# Shaping a nanobody against an acyl carrier protein

A phenylalanine on one helix, surrounded by leucine, isoleucine and methionine side chains, marks this site on the acyl carrier protein of Enhygromyxa salina. The binder is a 126-residue nanobody.

Target sequence: MHAHQAQTDPVALIEELTNMIAHKLDVRIDEADITPTVPLLEGGLLLDSMILFELITLIEQRYEVVFPSDGLNTENFANLTVLAGHVNGLIAAKAGQGGRG

Starting nanobody: QVQLQESGGGLVQAGGSLRLSCAASGNTSRVNLYGWYRQAPGKERELVASISSDGSTRYADSVKGRFTISRDNAKNTVYLQMNSLKPEDTAVYYCAASLLYSEYEIVYNEIFFDYWGQGTQVTVSS

Structures and outcomes are computed, not measured: each variant's effect is inferred from how a structure prediction model rates the interface.

Numbering is sequential along each chain, not by an antibody scheme. All mutations are in the binder, in its CDR3 loop unless stated otherwise. Each variant is made from, and compared with, the working design, meaning the best so far.

## Variant 1

Asn109 hydrogen-bonds to the backbone of target Ser69 and Leu72, while Ile111 packs against target Leu52, Leu72, Asn73 and Phe77. What follows from p.Asn109Gln with p.Ile111His?

Prediction: The variant is a far poorer predicted binder, with no reliable placement on the target. Polar histidine probably suits the largely hydrophobic patch badly, though the longer glutamine could also be responsible.

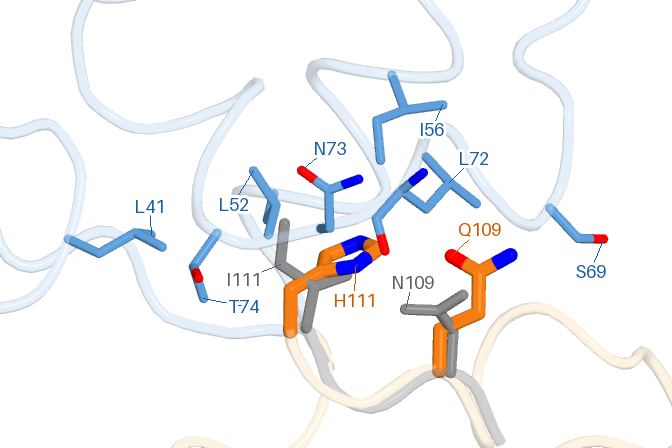
Mutations p.Ile111His and p.Asn109Gln laid onto the earlier pose near target Leu52, Ser69 and Leu72, with old side chains gray, new ones orange and target residues blue. These views use one predicted model apiece and draw its polar contacts as dashes; the text counts only contacts that most of the models share.

## Variant 2

Asp114 rests against target Ser49 and hydrogen-bonds to both its side chain and its backbone. What does p.Asp114Leu do?

Prediction: Predicted affinity decreases sharply, and the model cannot place the binder confidently. Leucine is similar in size but its side chain cannot hydrogen-bond, suggesting that those bonds anchor the loop.

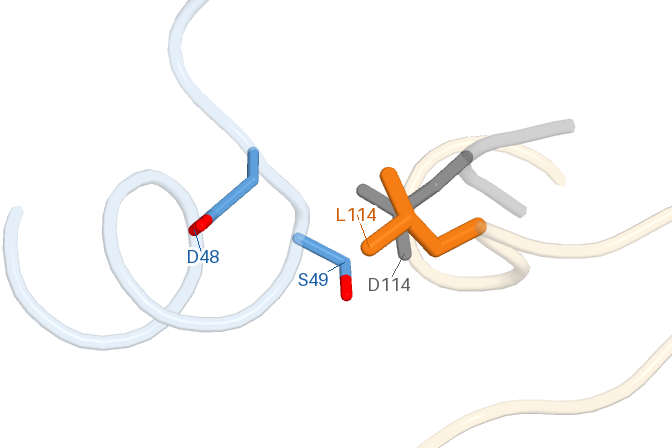
Mutation p.Asp114Leu beside target Asp48 and Ser49.

## Variant 3

Tyr104 lies against target Phe53. How does p.Tyr104Arg compare?

Prediction: It is predicted to bind more tightly and becomes the working design. Arg104 still contacts Phe53 and adds a salt bridge to target Glu60, while binder Ser102 now meets Phe53 too. Arginine likely fits because its long stem can lie along the ring while its positive tip reaches the acid.

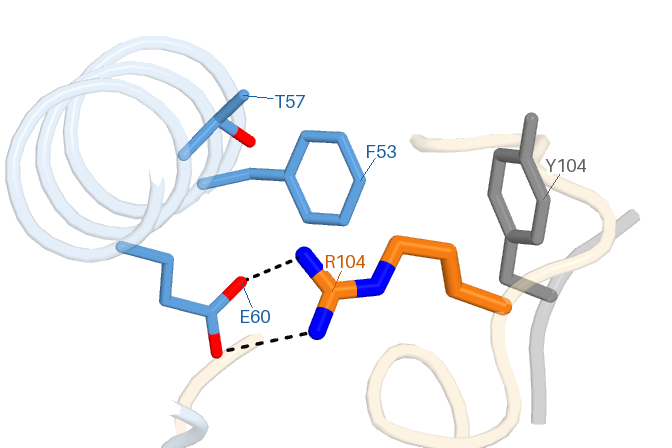
Mutation p.Tyr104Arg with target Phe53, Thr57 and Glu60.

## Variant 4

Ser102 contacts target Phe53, and Asp114 still bonds to target Ser49. What happens with p.Ser102Val and p.Asp114Leu together?

Prediction: The pair is predicted to impair binding severely, leaving the complex uncertain. Leu114 was already damaging alone, so little can be learned about Val102 except that it offers no rescue.

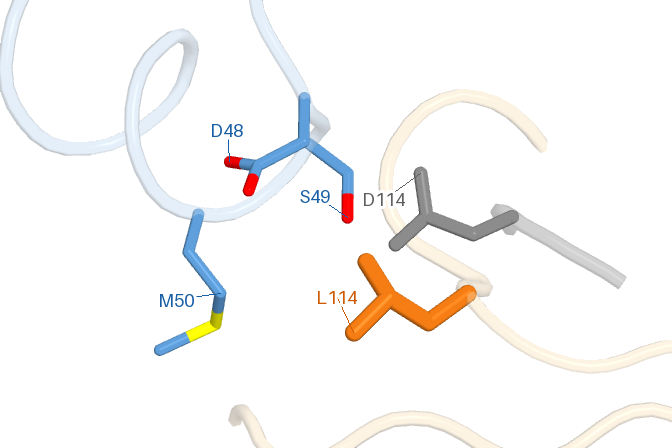
Mutation p.Asp114Leu near target Asp48, Ser49 and Met50.

## Variant 5

Asn32, in CDR1, has no stable contact with the target, and Leu99 only grazes target Met50. What is the effect of p.Asn32Lys with p.Leu99Ile?

Prediction: Predicted affinity increases, and both mutations enter the working design. Ile99 packs against Met50, binder Leu100 gains contact with target Ser49, and Lys32 forms no lasting contact. Isoleucine branches closer to the backbone and may fit here more snugly, but a contribution from lysine cannot be excluded.

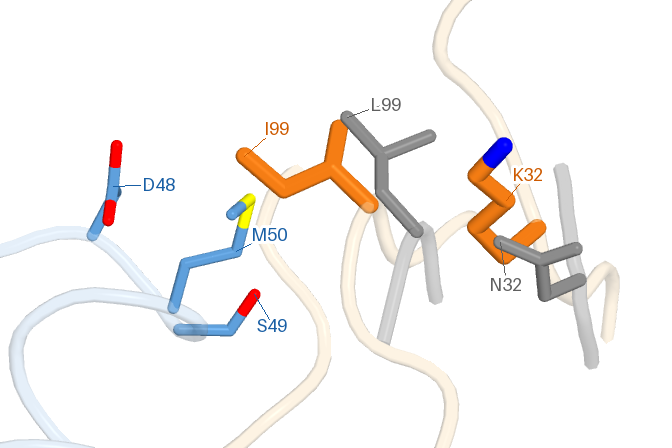
Mutations p.Leu99Ile and p.Asn32Lys, shown with target Asp48, Ser49 and Met50.

## Variant 6

Ile99 sits against target Met50. Asn109 bonds to the backbone of target Ser69 and Leu72 and leans on the latter. How do p.Ile99Leu and p.Asn109Ser fare?

Prediction: This variant is inferior by the score. Leu99 merely brushes target Ser49, and both it and binder Leu100 lose their packing on Met50. Ser109 keeps the Ser69 bond and the Leu72 contact, but not the Leu72 bond. Looser packing around Met50 is a plausible cause, although the two mutations cannot be separated.

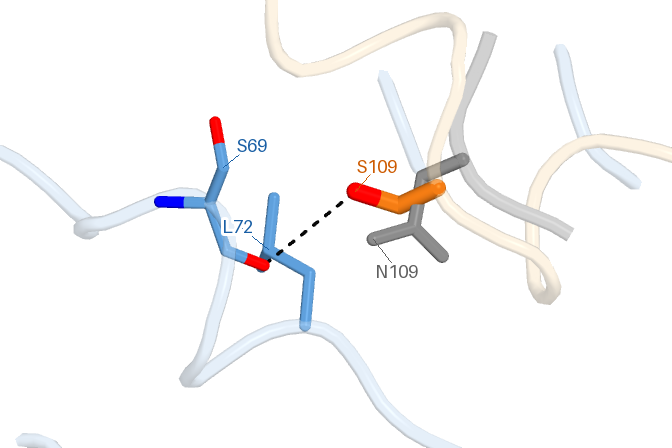
Mutation p.Asn109Ser beside target Ser69 and Leu72.

## Variant 7

Binder Ser52, in CDR2, makes no consistent contact, while Asn109 has its hydrogen bonds to target Ser69 and Leu72. What comes of p.Ser52Thr with p.Asn109Ile?

Prediction: The result is a better predicted binder, and both mutations are carried into the working design. Ile109 gives up the hydrogen bonds and packs against the same two residues, while Thr52 has no regular target partner. Hydrophobic contact apparently serves well here, though an indirect effect of threonine remains possible.

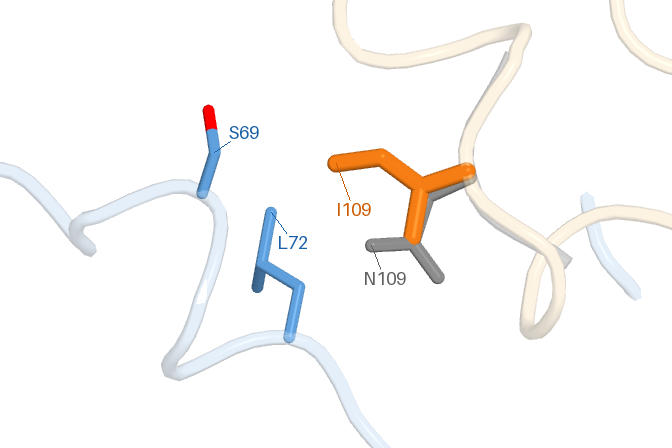
Mutation p.Asn109Ile with target Ser69 and Leu72.

## Variant 8

Ile99 now packs against target Asp48 and Met50, whereas Glu103 has no stable target contact. What do p.Ile99Leu and p.Glu103Gly change?

Prediction: The variant is predicted to bind much more weakly. Leu99 only skims target Asp48, Ser49 and Met50, and Gly103 gains no steady contact. Leucine again seems to fit loosely, and glycine may add unhelpful flexibility to the loop.

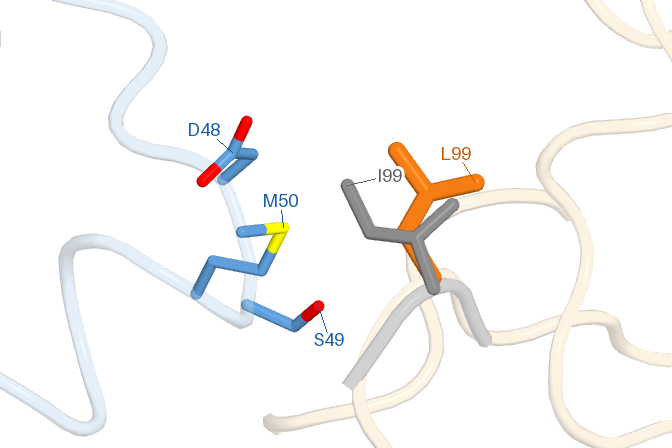
Mutation p.Ile99Leu near target Asp48, Ser49 and Met50.

## Variant 9

Arg104 engages target Phe53 and Glu60. Ile111 nestles among target Leu41, Leu52, Leu72, Asn73, Thr74 and Phe77. What is expected of p.Arg104Leu with p.Ile111Thr?

Prediction: Predicted affinity decreases greatly, and no dependable binding arrangement emerges. Leucine cannot form the salt bridge, and threonine brings a smaller, polar side chain to a mostly hydrophobic pocket. Either could explain the loss.

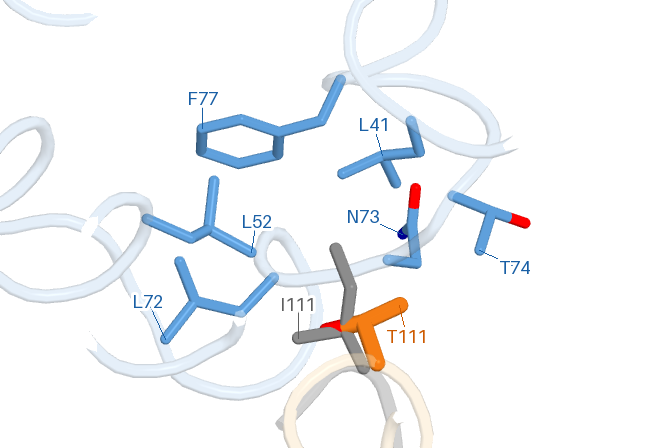
Mutation p.Ile111Thr laid onto the earlier pose among target Leu41, Leu52, Leu72 and Phe77.

## Variant 10

Leu100 contacts target Ser49, Met50 and Phe53, and Ile109 contacts target Ser69 and Leu72. How does the combination of p.Leu100Ile and p.Ile109Leu perform?

Prediction: Predicted affinity is essentially unchanged, so the working design stays. Both new residues keep the same partners, suggesting that these positions accept either branching pattern when size and hydrophobicity are preserved.

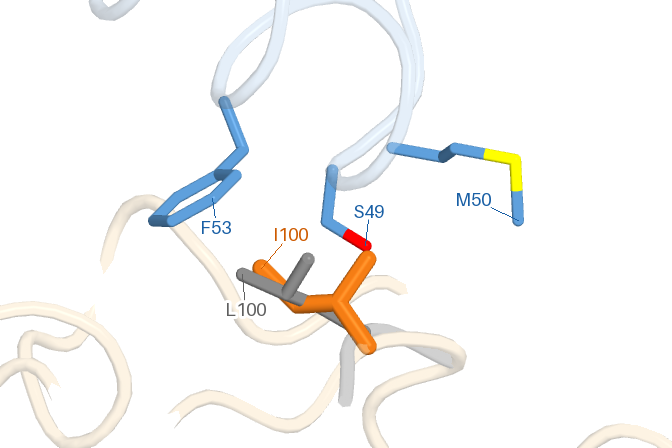
Mutation p.Leu100Ile with target Ser49, Met50 and Phe53.

## Variant 11

Thr28, in CDR1, has no regular target partner, while Ile106 touches target Phe53 and Leu72. What results from p.Thr28Ile and p.Ile106Glu?

Prediction: They make a poorer predicted binder. Glu106 keeps Leu72 but loses Phe53, binder Arg104 loses its salt bridge to target Glu60, and Ile28 makes no lasting contact. The likelier cause is glutamate, whose charge is ill suited to hydrophobic neighbours and may draw the arginine away.

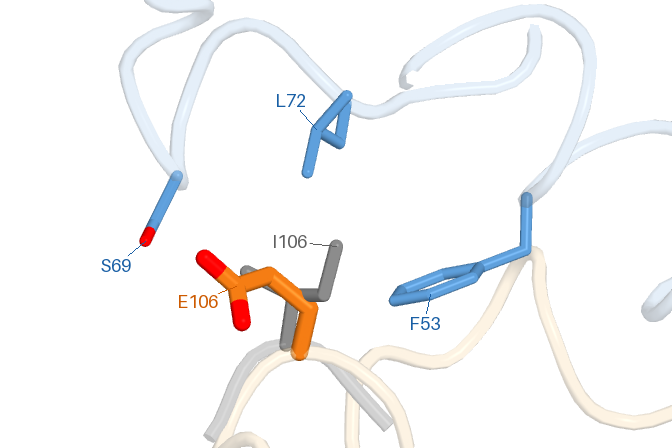
Mutation p.Ile106Glu near target Phe53, Ser69 and Leu72.

## Variant 12

Leu100 lies against target Ser49, Met50 and Phe53. What does p.Leu100Tyr do on its own?

Prediction: It is predicted to impair binding greatly. Tyr100 keeps all those partners, and binder Ser98 gains a hydrogen bond to Ser49. However, binder Ile99 loses Met50 and binder Ser102 loses Phe53. The bulky ring probably displaces its neighbours, costing more than the new bond returns.

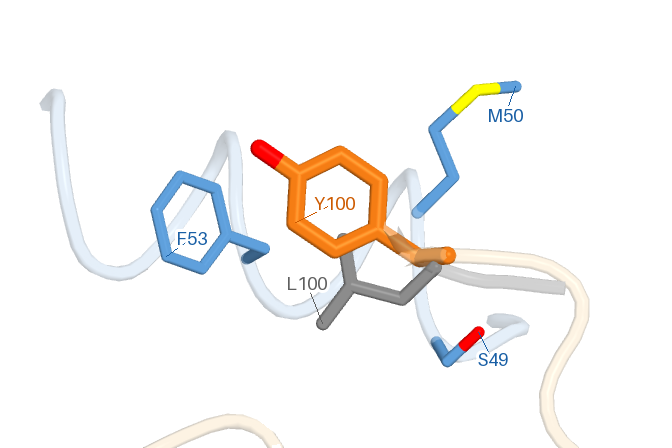
Mutation p.Leu100Tyr beside target Ser49, Met50 and Phe53.

## Variant 13

Ser98 lightly brushes target Ser49, while Phe112 packs against target Ser49, Leu52, Phe53, Ile56 and Leu72. How do p.Ser98Met and p.Phe112Leu compare?

Prediction: The variant is far inferior by the score, and its position on the target is unresolved. Leucine may underfill the space that the ring occupies, or methionine may crowd the region around Ser49.

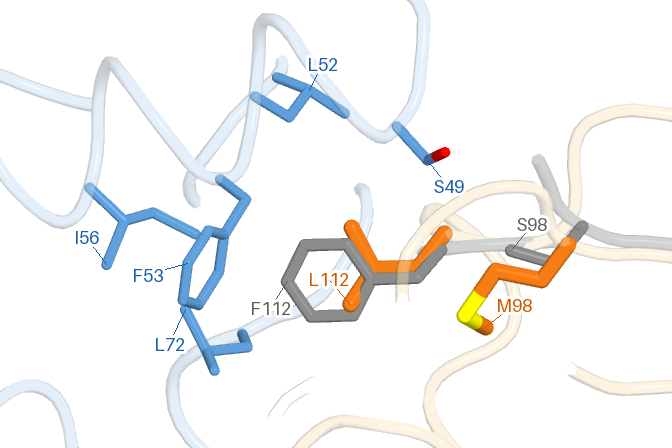
Mutations p.Phe112Leu and p.Ser98Met with target Ser49, Leu52, Phe53, Ile56 and Leu72.

## Variant 14

Ile109 rests on target Ser69 and Leu72, and Ile111 occupies the pocket lined by target Leu41, Leu52, Leu72 and Phe77. What follows from p.Ile109Pro with p.Ile111Leu?

Prediction: Much weaker binding is predicted, without a trustworthy model of the complex. Proline restricts the backbone and could distort the loop. The pocket may also be selective for isoleucine's shape, but this pair cannot establish that.

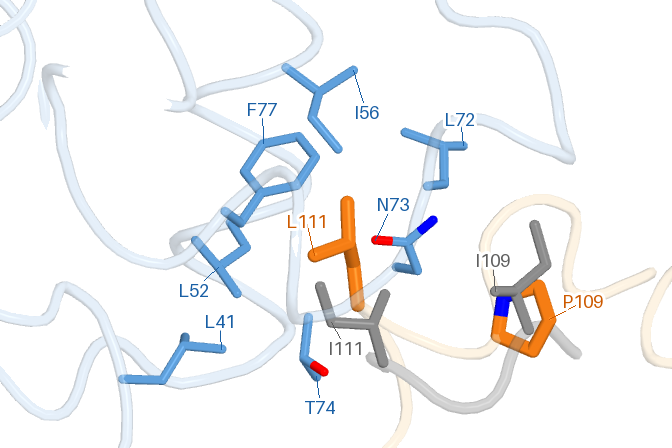
Mutations p.Ile111Leu and p.Ile109Pro near target Leu41, Leu52, Leu72 and Phe77.

## Variant 15

Ile99 contacts target Asp48 and Met50, and Ile109 contacts target Ser69 and Leu72. What happens with p.Ile99Leu and p.Ile109Gly?

Prediction: Predicted affinity decreases steeply. Leu99 has no stable contact, and Gly109 hardly reaches its partners. Binder Leu100 loses target Ser49 and Met50, and binder Ile111 loses target Leu41.

Some contacts are gained: binder Arg104 hydrogen-bonds to target Thr57, while binder Glu110 makes a backbone-to-backbone bond with target Leu72 and touches target Asn73. The loop seems to shift, with the new bonds failing to compensate for lost packing.

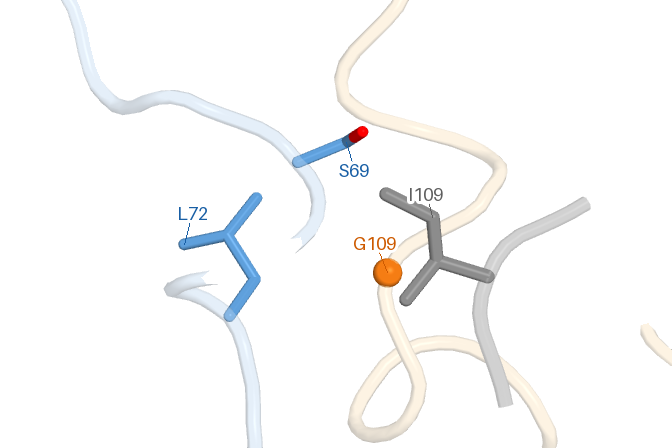
Mutation p.Ile109Gly beside target Ser69 and Leu72.

## Variant 16

Leu100 and Phe112 both contact target Ser49 and Phe53. Leu100 also meets target Met50, and Phe112 meets target Leu52, Ile56 and Leu72. What is the effect of p.Leu100Tyr with p.Phe112Tyr?

Prediction: This is a much poorer predicted binder, which the model cannot dock with confidence. Tyr100 was already harmful alone. Tyr112 may add the cost of burying a hydroxyl among hydrophobic residues, but its share is unknown.

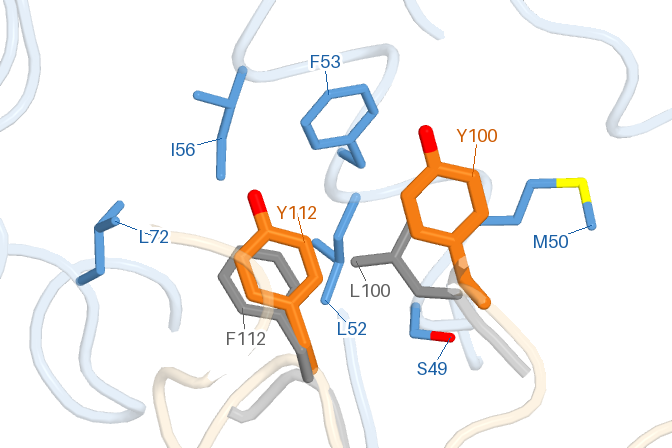
Mutations p.Phe112Tyr and p.Leu100Tyr with target Met50, Leu52, Phe53 and Ile56.

## Variant 17

Ile99 and Leu100 share target Met50, with the former also touching target Asp48 and the latter target Ser49 and Phe53. How do p.Ile99Val and p.Leu100Gln fare?

Prediction: Together they are predicted to impair binding heavily, and no convincing pose remains. Valine is a carbon smaller and glutamine is polar, so either could weaken the hydrophobic cover over Met50.

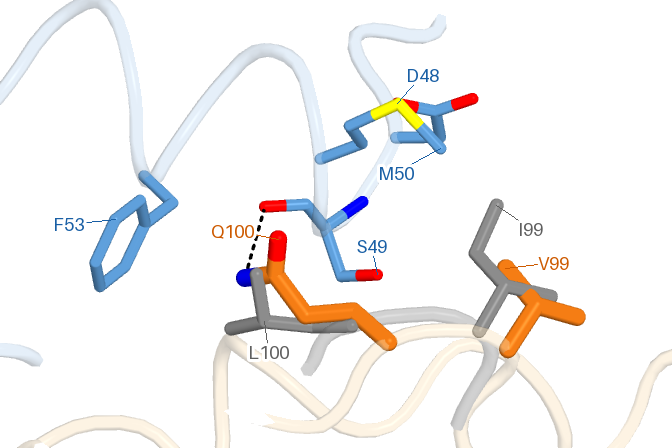
Mutations p.Leu100Gln and p.Ile99Val near target Asp48, Ser49, Met50 and Phe53.

## Variant 18

Ser98 makes glancing contact with target Ser49, and Ile106 packs against target Phe53 and Leu72. What do p.Ser98Val and p.Ile106Arg bring?

Prediction: By the score the variant is greatly inferior, and its placement is unreliable. As with glutamate, a charge at position 106 probably suits this hydrophobic spot badly, although valine could also disturb the loop.

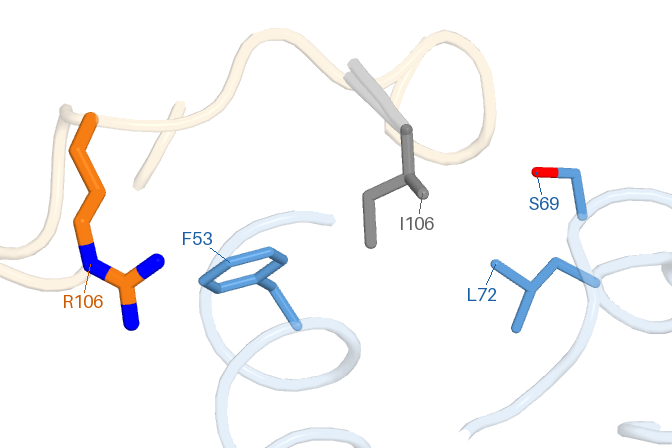
Mutation p.Ile106Arg laid onto the earlier pose near target Phe53, Ser69 and Leu72.

## Variant 19

Ile99 packs against target Asp48 and Met50, and Asp114 hydrogen-bonds to target Ser49. What comes of p.Ile99Thr with p.Asp114Asn?

Prediction: The variant is predicted to bind far more weakly, with no well-defined complex. Asparagine keeps aspartate's shape but loses its charge and replaces an acceptor oxygen with a donor group, which may weaken the hold on Ser49. Threonine's reduced hydrophobic surface could also be responsible.

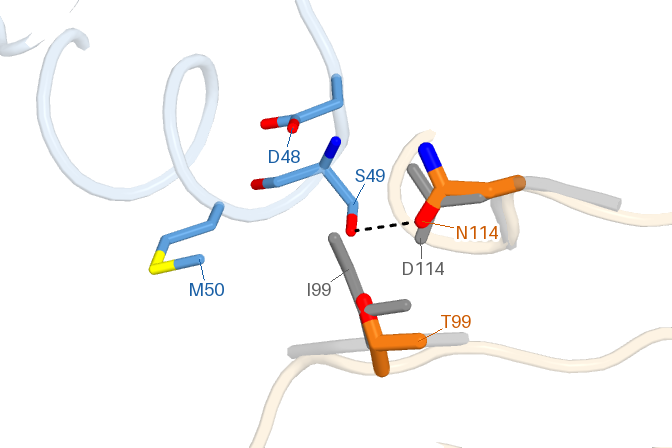
Mutations p.Asp114Asn and p.Ile99Thr with target Asp48, Ser49 and Met50.

## The resulting design

The best design overall is variant 7, carrying p.Asn32Lys, p.Ser52Thr, p.Leu99Ile, p.Tyr104Arg and p.Asn109Ile. It is a far better predicted binder than the starting nanobody, and its interface is modelled with confidence.

Final sequence: QVQLQESGGGLVQAGGSLRLSCAASGNTSRVKLYGWYRQAPGKERELVASITSDGSTRYADSVKGRFTISRDNAKNTVYLQMNSLKPEDTAVYYCAASILYSEREIVYIEIFFDYWGQGTQVTVSS

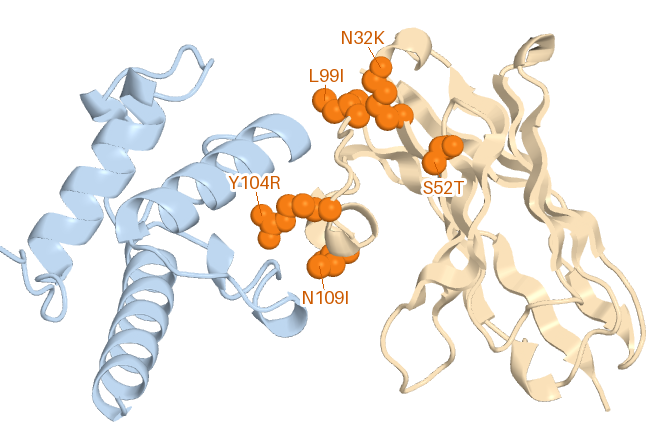
The whole final complex, with the target pale blue, the binder pale orange and side chains that differ from the start as orange spheres.

## What this target wants

The predictions favor a largely hydrophobic CDR3 with two charged anchors. Binder Asp114 supplies hydrogen bonds to target Ser49, and binder Arg104 lies along target Phe53 while pairing with target Glu60. Both positions have support from single mutations.

Between the anchors, the predictions favor closely fitting nonpolar side chains. Binder position 99 prefers isoleucine against target Met50, while positions 100 and 109 appear to accept leucine or isoleucine. Binder Ile106 spans target Phe53 and Leu72, Ile111 fills the pocket beside target Leu41, Leu52 and Phe77, and Phe112 covers target Leu52, Phe53 and Ile56. These preferences rest mostly on paired mutations and are less certain.

The clearest things to avoid in the binder are leucine at 114 and tyrosine at 100. Paired mutations also argue against charge at 106, polar residues at 111, glycine or proline at 109, and a return to leucine at 99. In these models, an extra hydrogen bond does not make up for disrupted hydrophobic packing.